Substitutions in a minibinder against a DUF234 protein

The binder covered a largely helical surface of the DUF234 domain-containing protein from Bacteroides cellulosilyticus, where aromatic and aliphatic side chains lie beside a few polar and charged ones. Nothing was measured in a laboratory: every structure was computed, and every effect was judged from a modelled interface.

Target sequence: MDFYFHFAVPNRSLIELGRSTFVTDSIRSQFSRYVSAWWVKLCRQAVSGGEIGGEMYNLAGRWWGNVSRDESIELDVVAESLDRKKLLVGECKWTEGEDADRLIYELTAKARKLPFLKRQEIVPALFLKQKPIHGNNALVITPQQIIDIIG

Starting binder sequence, 94 residues: GLTAEEKVERMMLPGFIFEVLNGEDLSELFSFMNLSESGKEYIVSVLKEFVKSKDSITESEISAMKRILKNAFGLSDSEAEKKVEEIIEEVRNN

The binder's first helix lay along target Y34, V35, W38 and W39 and reached W94 and I147, while its second helix met target I27 and F31. Each step made substitutions in the parent, meaning the best binder so far, and was compared with it.

The first step, F32L, replaced a second-helix phenylalanine that rested against target I27. It was predicted to be deleterious. The variant could not be placed on the target with confidence, so its contacts were unknown. Leucine is still hydrophobic, but may have lacked the reach and flat face of the ring.

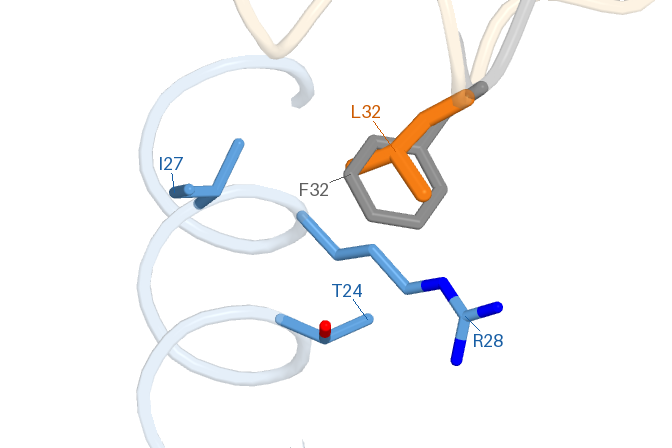
F32L overlaid near target T24, I27 and R28, with the old side chain gray, the new one orange and target residues blue. In every panel, a dashed line is a polar contact in that particular model; the text counts only contacts that most of the models share.

G15W put tryptophan in place of a first-helix glycine that only grazed target Y34 and W38. The prediction was deleterious, with no reliable binding mode. Glycine can let a helix approach its partner closely, and an indole probably needed more room than these aromatics left.

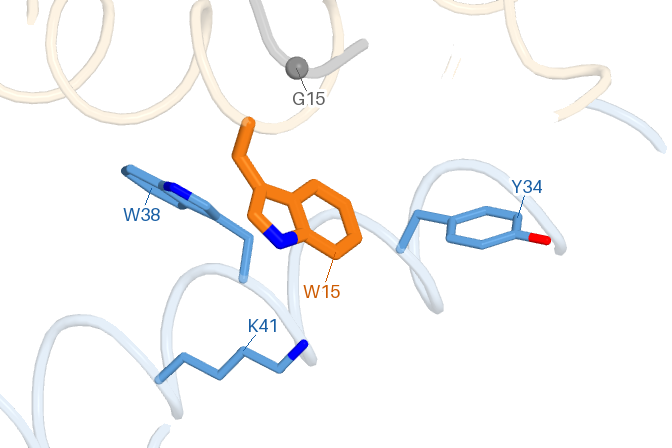
G15W beside target Y34, W38 and K41.

E28K reversed the charge of a second-helix glutamate that lay against target I27. This was predicted to be deleterious, and the binder's placement became uncertain. The glutamate had no salt bridge to the target, so its contacts offered no clear explanation.

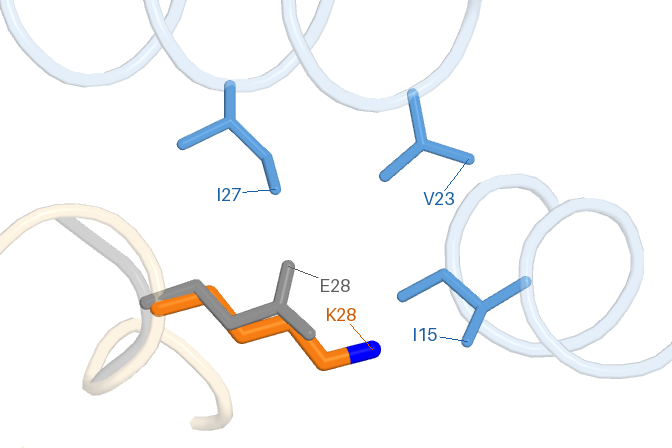
E28K overlaid near target I15, V23 and I27.

E28L offered target I27 a hydrophobic neighbor in place of the same glutamate. The substitution was predicted to be deleterious and gave no trustworthy complex. Although leucine usually suits isoleucine, matching one neighbor was apparently not enough.

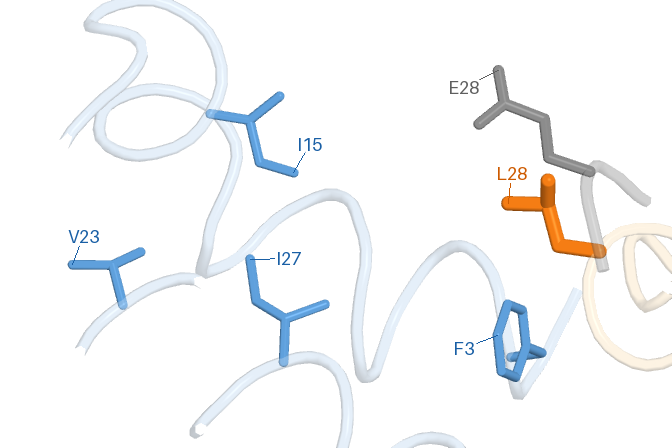
E28L with target F3, I15, V23 and I27.

L26A shortened a binder loop leucine that made only glancing contact with target Q30. A deleterious effect was predicted, and docking was unresolved. So light a contact hardly explained this; the leucine may have helped shape the loop leading into the second helix.

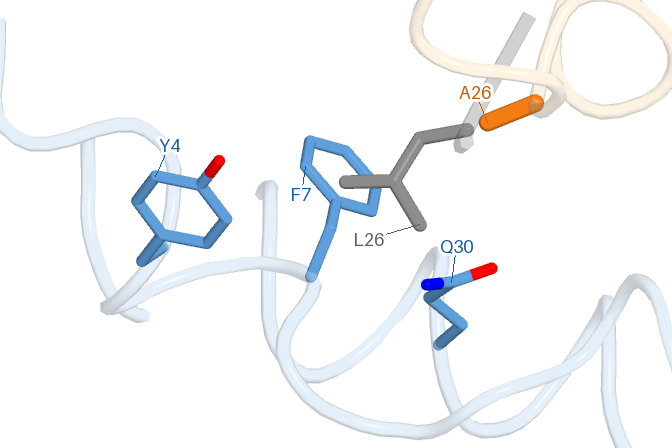
L26A near target Y4, F7 and Q30.

E28I replaced the glutamate beside target I27 with a beta-branched hydrophobic residue. It was predicted to be deleterious, again without a dependable complex. Since lysine and leucine had fared likewise, the loss of glutamate may have mattered more than what replaced it.

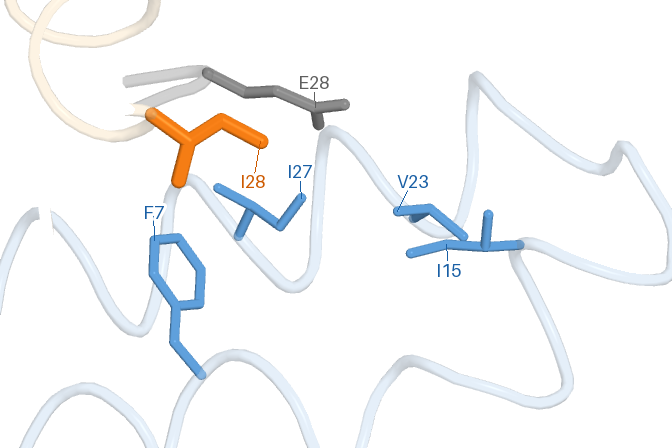
E28I among target F7, I15, V23 and I27.

E5K and E9L together removed two acids from the first helix. Binder E5 had touched target W94 and K129, and binder E9 had packed against and hydrogen-bonded to W94. The pair was predicted to be deleterious, leaving the orientation in doubt. Lysine could have repelled K129, and leucine cannot make a side-chain hydrogen bond, but neither change was tested alone.

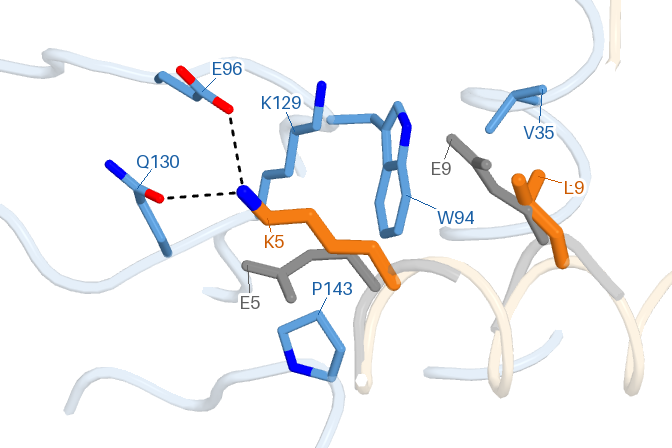
E5K and E9L near target W94, E96 and K129.

E28R placed a long, basic side chain where the glutamate had met target I27. The result was predicted to be deleterious, with no convincing fit. Two basic and two hydrophobic replacements now suggested a preference for the acid, perhaps for electrostatic reasons or within the binder's own fold.

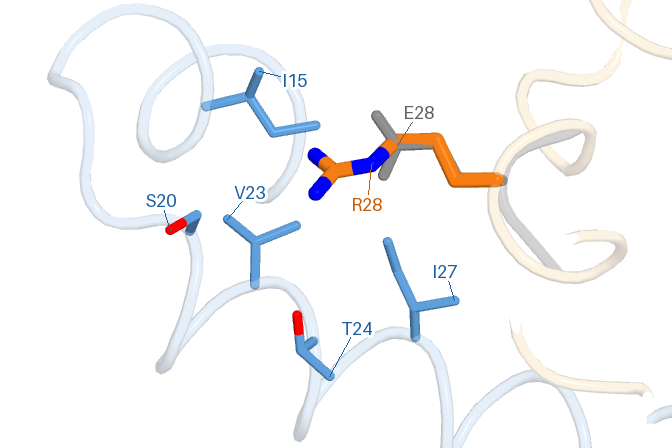
E28R overlaid near target V23, T24 and I27.

A4E enlarged and charged an alanine at the start of the first helix, which sat against target P143 and Q144. This step was predicted to be deleterious and yielded no credible arrangement. A methyl group fits easily against a proline ring, whereas glutamate needs more space and prefers to stay hydrated.

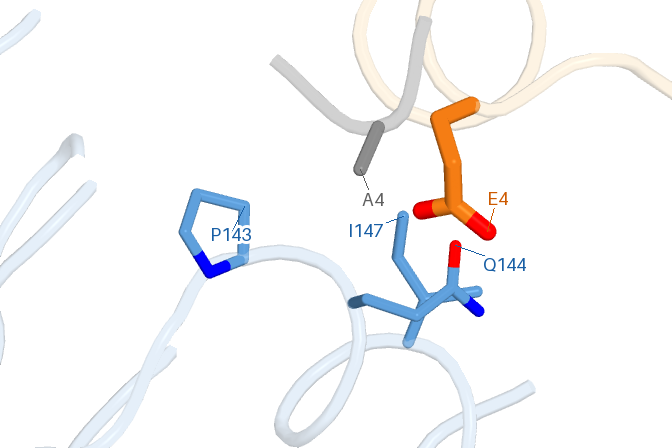
A4E overlaid near target P143, Q144 and I147.

A4Y and L29Y introduced tyrosines in both helices, replacing the alanine at target P143 and Q144 and a leucine that contacted target I27 and F31. Together they were predicted to be deleterious. No firm placement emerged, and crowding at either site was plausible, though the two could not be separated.

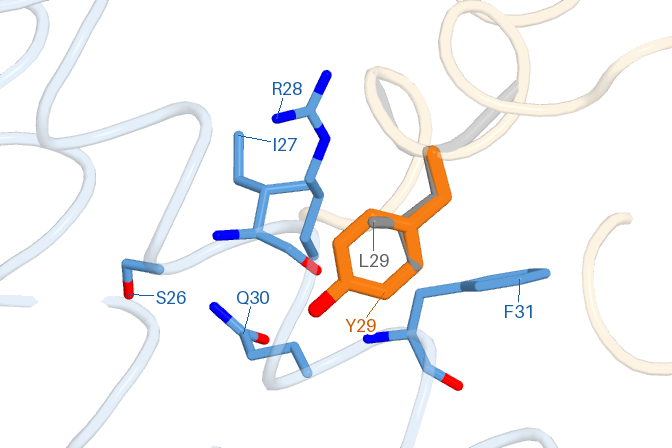
L29Y overlaid near target I27, Q30 and F31.

A4E was next combined with F32R, changing the alanine beside target P143 and Q144 and the ring on target I27. The combination was predicted to be deleterious, with uncertain docking. Arginine seemed a poor partner for isoleucine, but A4E had been unfavorable alone, so little could be learned about F32R.

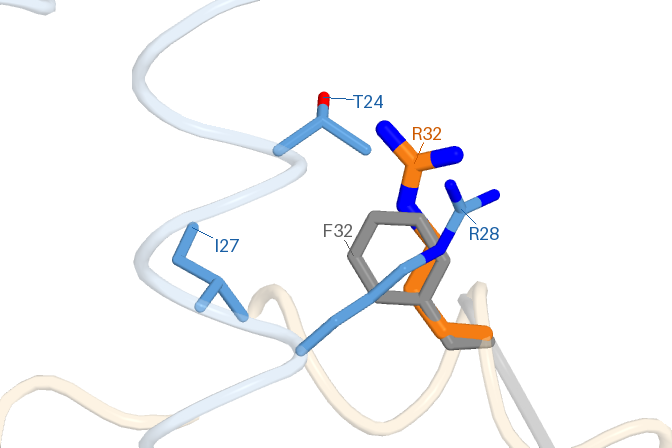
F32R overlaid near target T24, I27 and R28.

A4V and E28R altered the alanine against target P143 and Q144 and the glutamate against target I27. The predicted effect was deleterious, and no reliable complex formed in the model. E28R could account for this by itself, which left open whether position 4 tolerated valine.

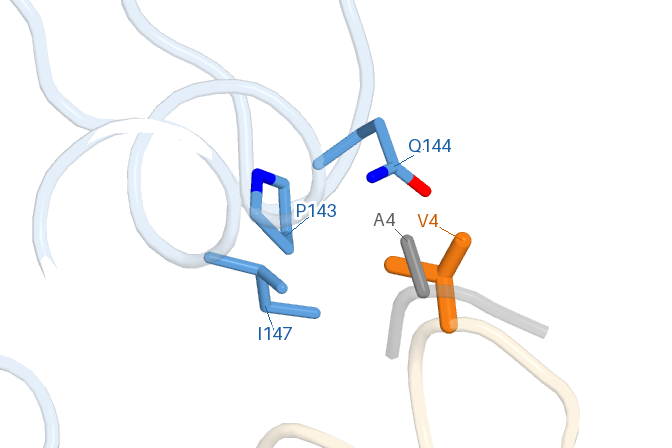
A4V beside target P143, Q144 and I147.

K7V and M12V shortened two first-helix side chains: a lysine lying on target I147 and a methionine lying on target V35 and W38. The pair was predicted to be deleterious, and its contacts could not be assigned. Valine has less reach than either and is a poorer helix former, so one or both changes could have been responsible.

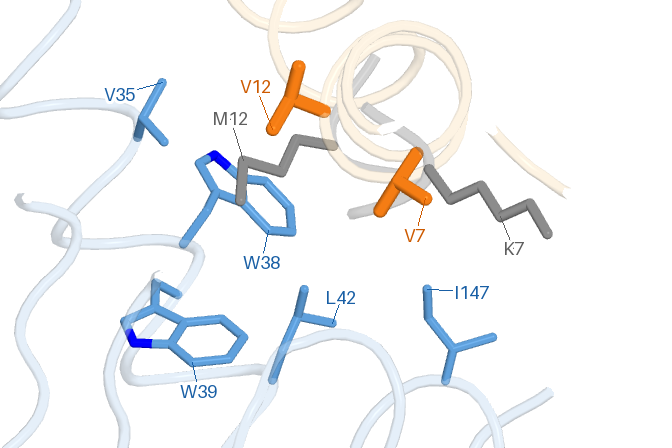
K7V and M12V overlaid near target V35, W38, W39, L42 and I147.

M12Q and E19V replaced the methionine on target V35 and W38 and a first-helix glutamate that touched target Y34. This too was predicted to be deleterious, without a well-defined binding mode. Glutamine is about as long as methionine but brings a polar amide to a hydrophobic patch. That was a possible cause, although E19V may also have contributed.

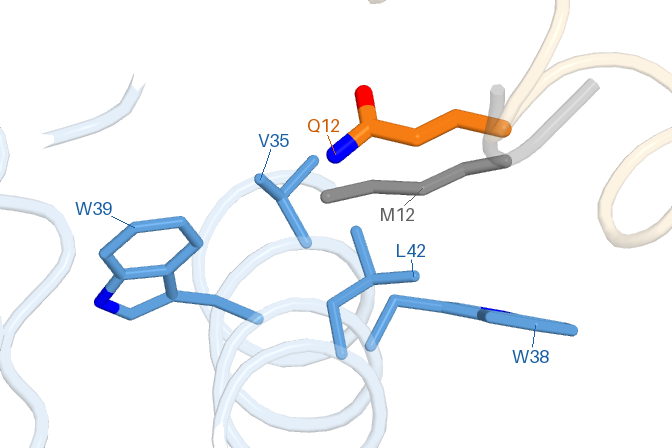
M12Q overlaid near target V35, W38, W39 and L42.

L26W enlarged the loop leucine that brushed target Q30. Tryptophan was predicted to be deleterious, and the binder could not be positioned reliably. With both a smaller and a larger residue disfavored, the loop may have depended on leucine's particular size and shape.

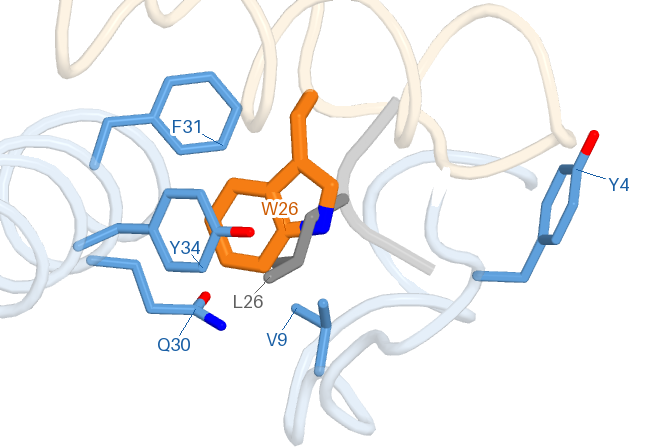
L26W near target Q30, F31 and Y34.

F16L and M33F removed one aromatic ring and added another. Binder F16, in the first helix, had packed against target Y34 and made a backbone hydrogen bond to it, while M33, in the loop after the second helix, had scarcely reached target F31. The pair was predicted to be beneficial and became the new parent. The binder shifted on the target, with L16 keeping both interactions with Y34. The new F33 packed against target F31, as binder F32 now did too. This aromatic cluster may have anchored the second helix, but the gain could not be credited to either substitution alone.

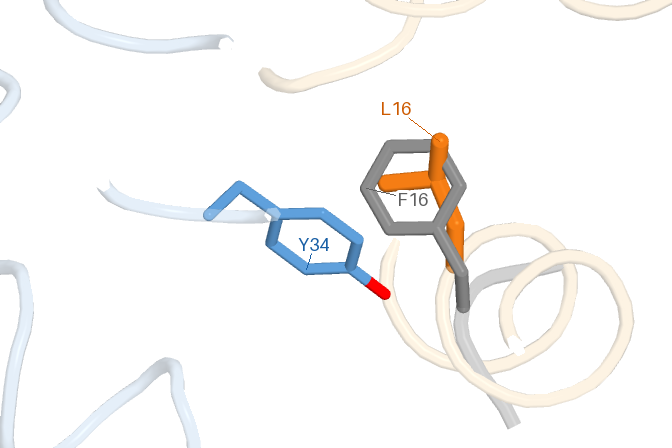
F16L beside target Y34, with the two binders superimposed.

On that parent, F18S replaced a first-helix phenylalanine that had no persistent contact with the target. It was predicted to be beneficial and was carried forward. The serine stayed clear of the target as well, so contacts did not explain the gain. Removing a bulky ring might have changed how the binder's own helices settled.

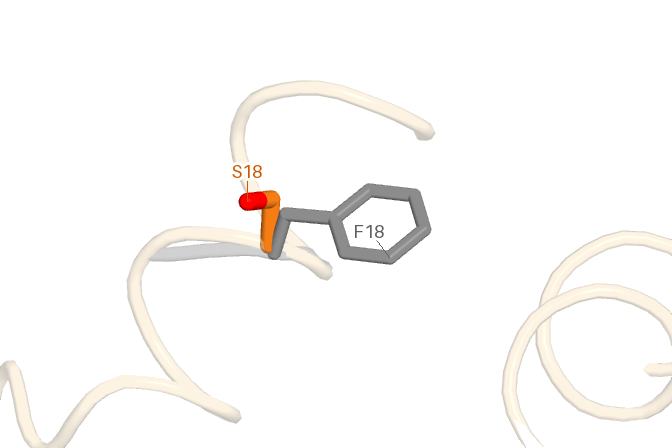
F18S in superimposed binders, with no target residue close enough to draw.

P14G exchanged a proline within the first helix, also without lasting target contact, for glycine. The substitution was predicted to be strongly beneficial and was kept. Glycine made no steady contact either, but other binder residues gained some: E5 formed a salt bridge with target K129, and M12 made a backbone hydrogen bond to target Y34 and packed against W94. Proline lacks the amide hydrogen needed for helical hydrogen bonding and tends to kink a helix. Glycine restores that hydrogen and adds flexibility, which probably let the helix seat better.

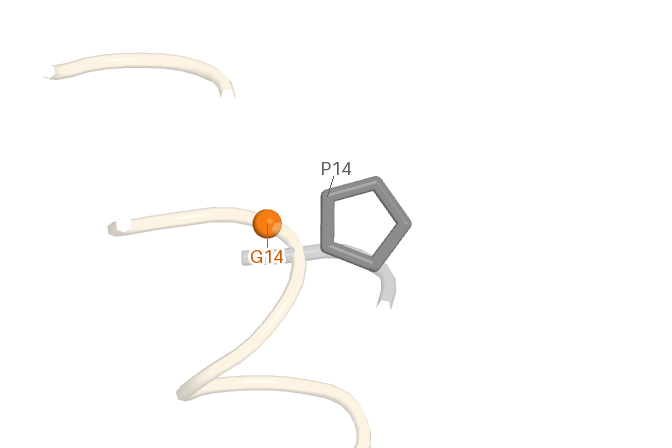
P14G, with no target residue near enough to be shown.

The best design overall carried P14G, F16L, F18S and M33F. Its predicted interface was confident and ranked far above that of the starting binder.

Final binder sequence: GLTAEEKVERMMLGGLISEVLNGEDLSELFSFFNLSESGKEYIVSVLKEFVKSKDSITESEISAMKRILKNAFGLSDSEAEKKVEEIIEEVRNN

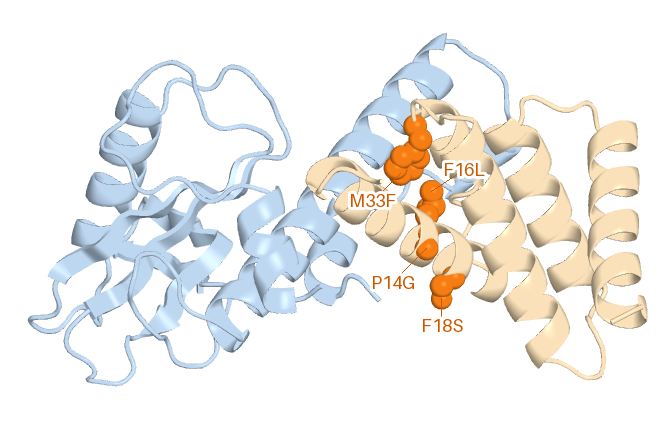
The final complex, with the target pale blue, the binder pale orange and side chains that differ from the start as orange spheres.

The predictions favored a first helix that laid hydrophobic side chains along the target: V8 against W39, L42, W94 and I147, M11 against L42 and I150, M12 against V35, W38, W39 and W94, and L16 against Y34. Near its start, small A4 fitted target P143 and Q144, K7 lay on target I147, and acidic E5 paired with target K129, despite the like charge of target E96 nearby. Around the second helix, the favored design gathered L29 and the aromatic F32 and F33 on target F31, with F32 and E28 also covering target I27. Away from direct contact, glycine was preferred to proline at binder position 14, and serine to phenylalanine at 18.

The predictions argued against tryptophan at binder position 15, glutamate at 4, leucine at 32, alanine or tryptophan at 26, and basic or aliphatic replacements for E28. Changes at 5, 7, 9, 12, 19 and 29 were disfavored only in pairs, so those warnings were weaker. Overall, the models favored hydrophobic and aromatic packing on this target, presented by a first helix free of an internal proline.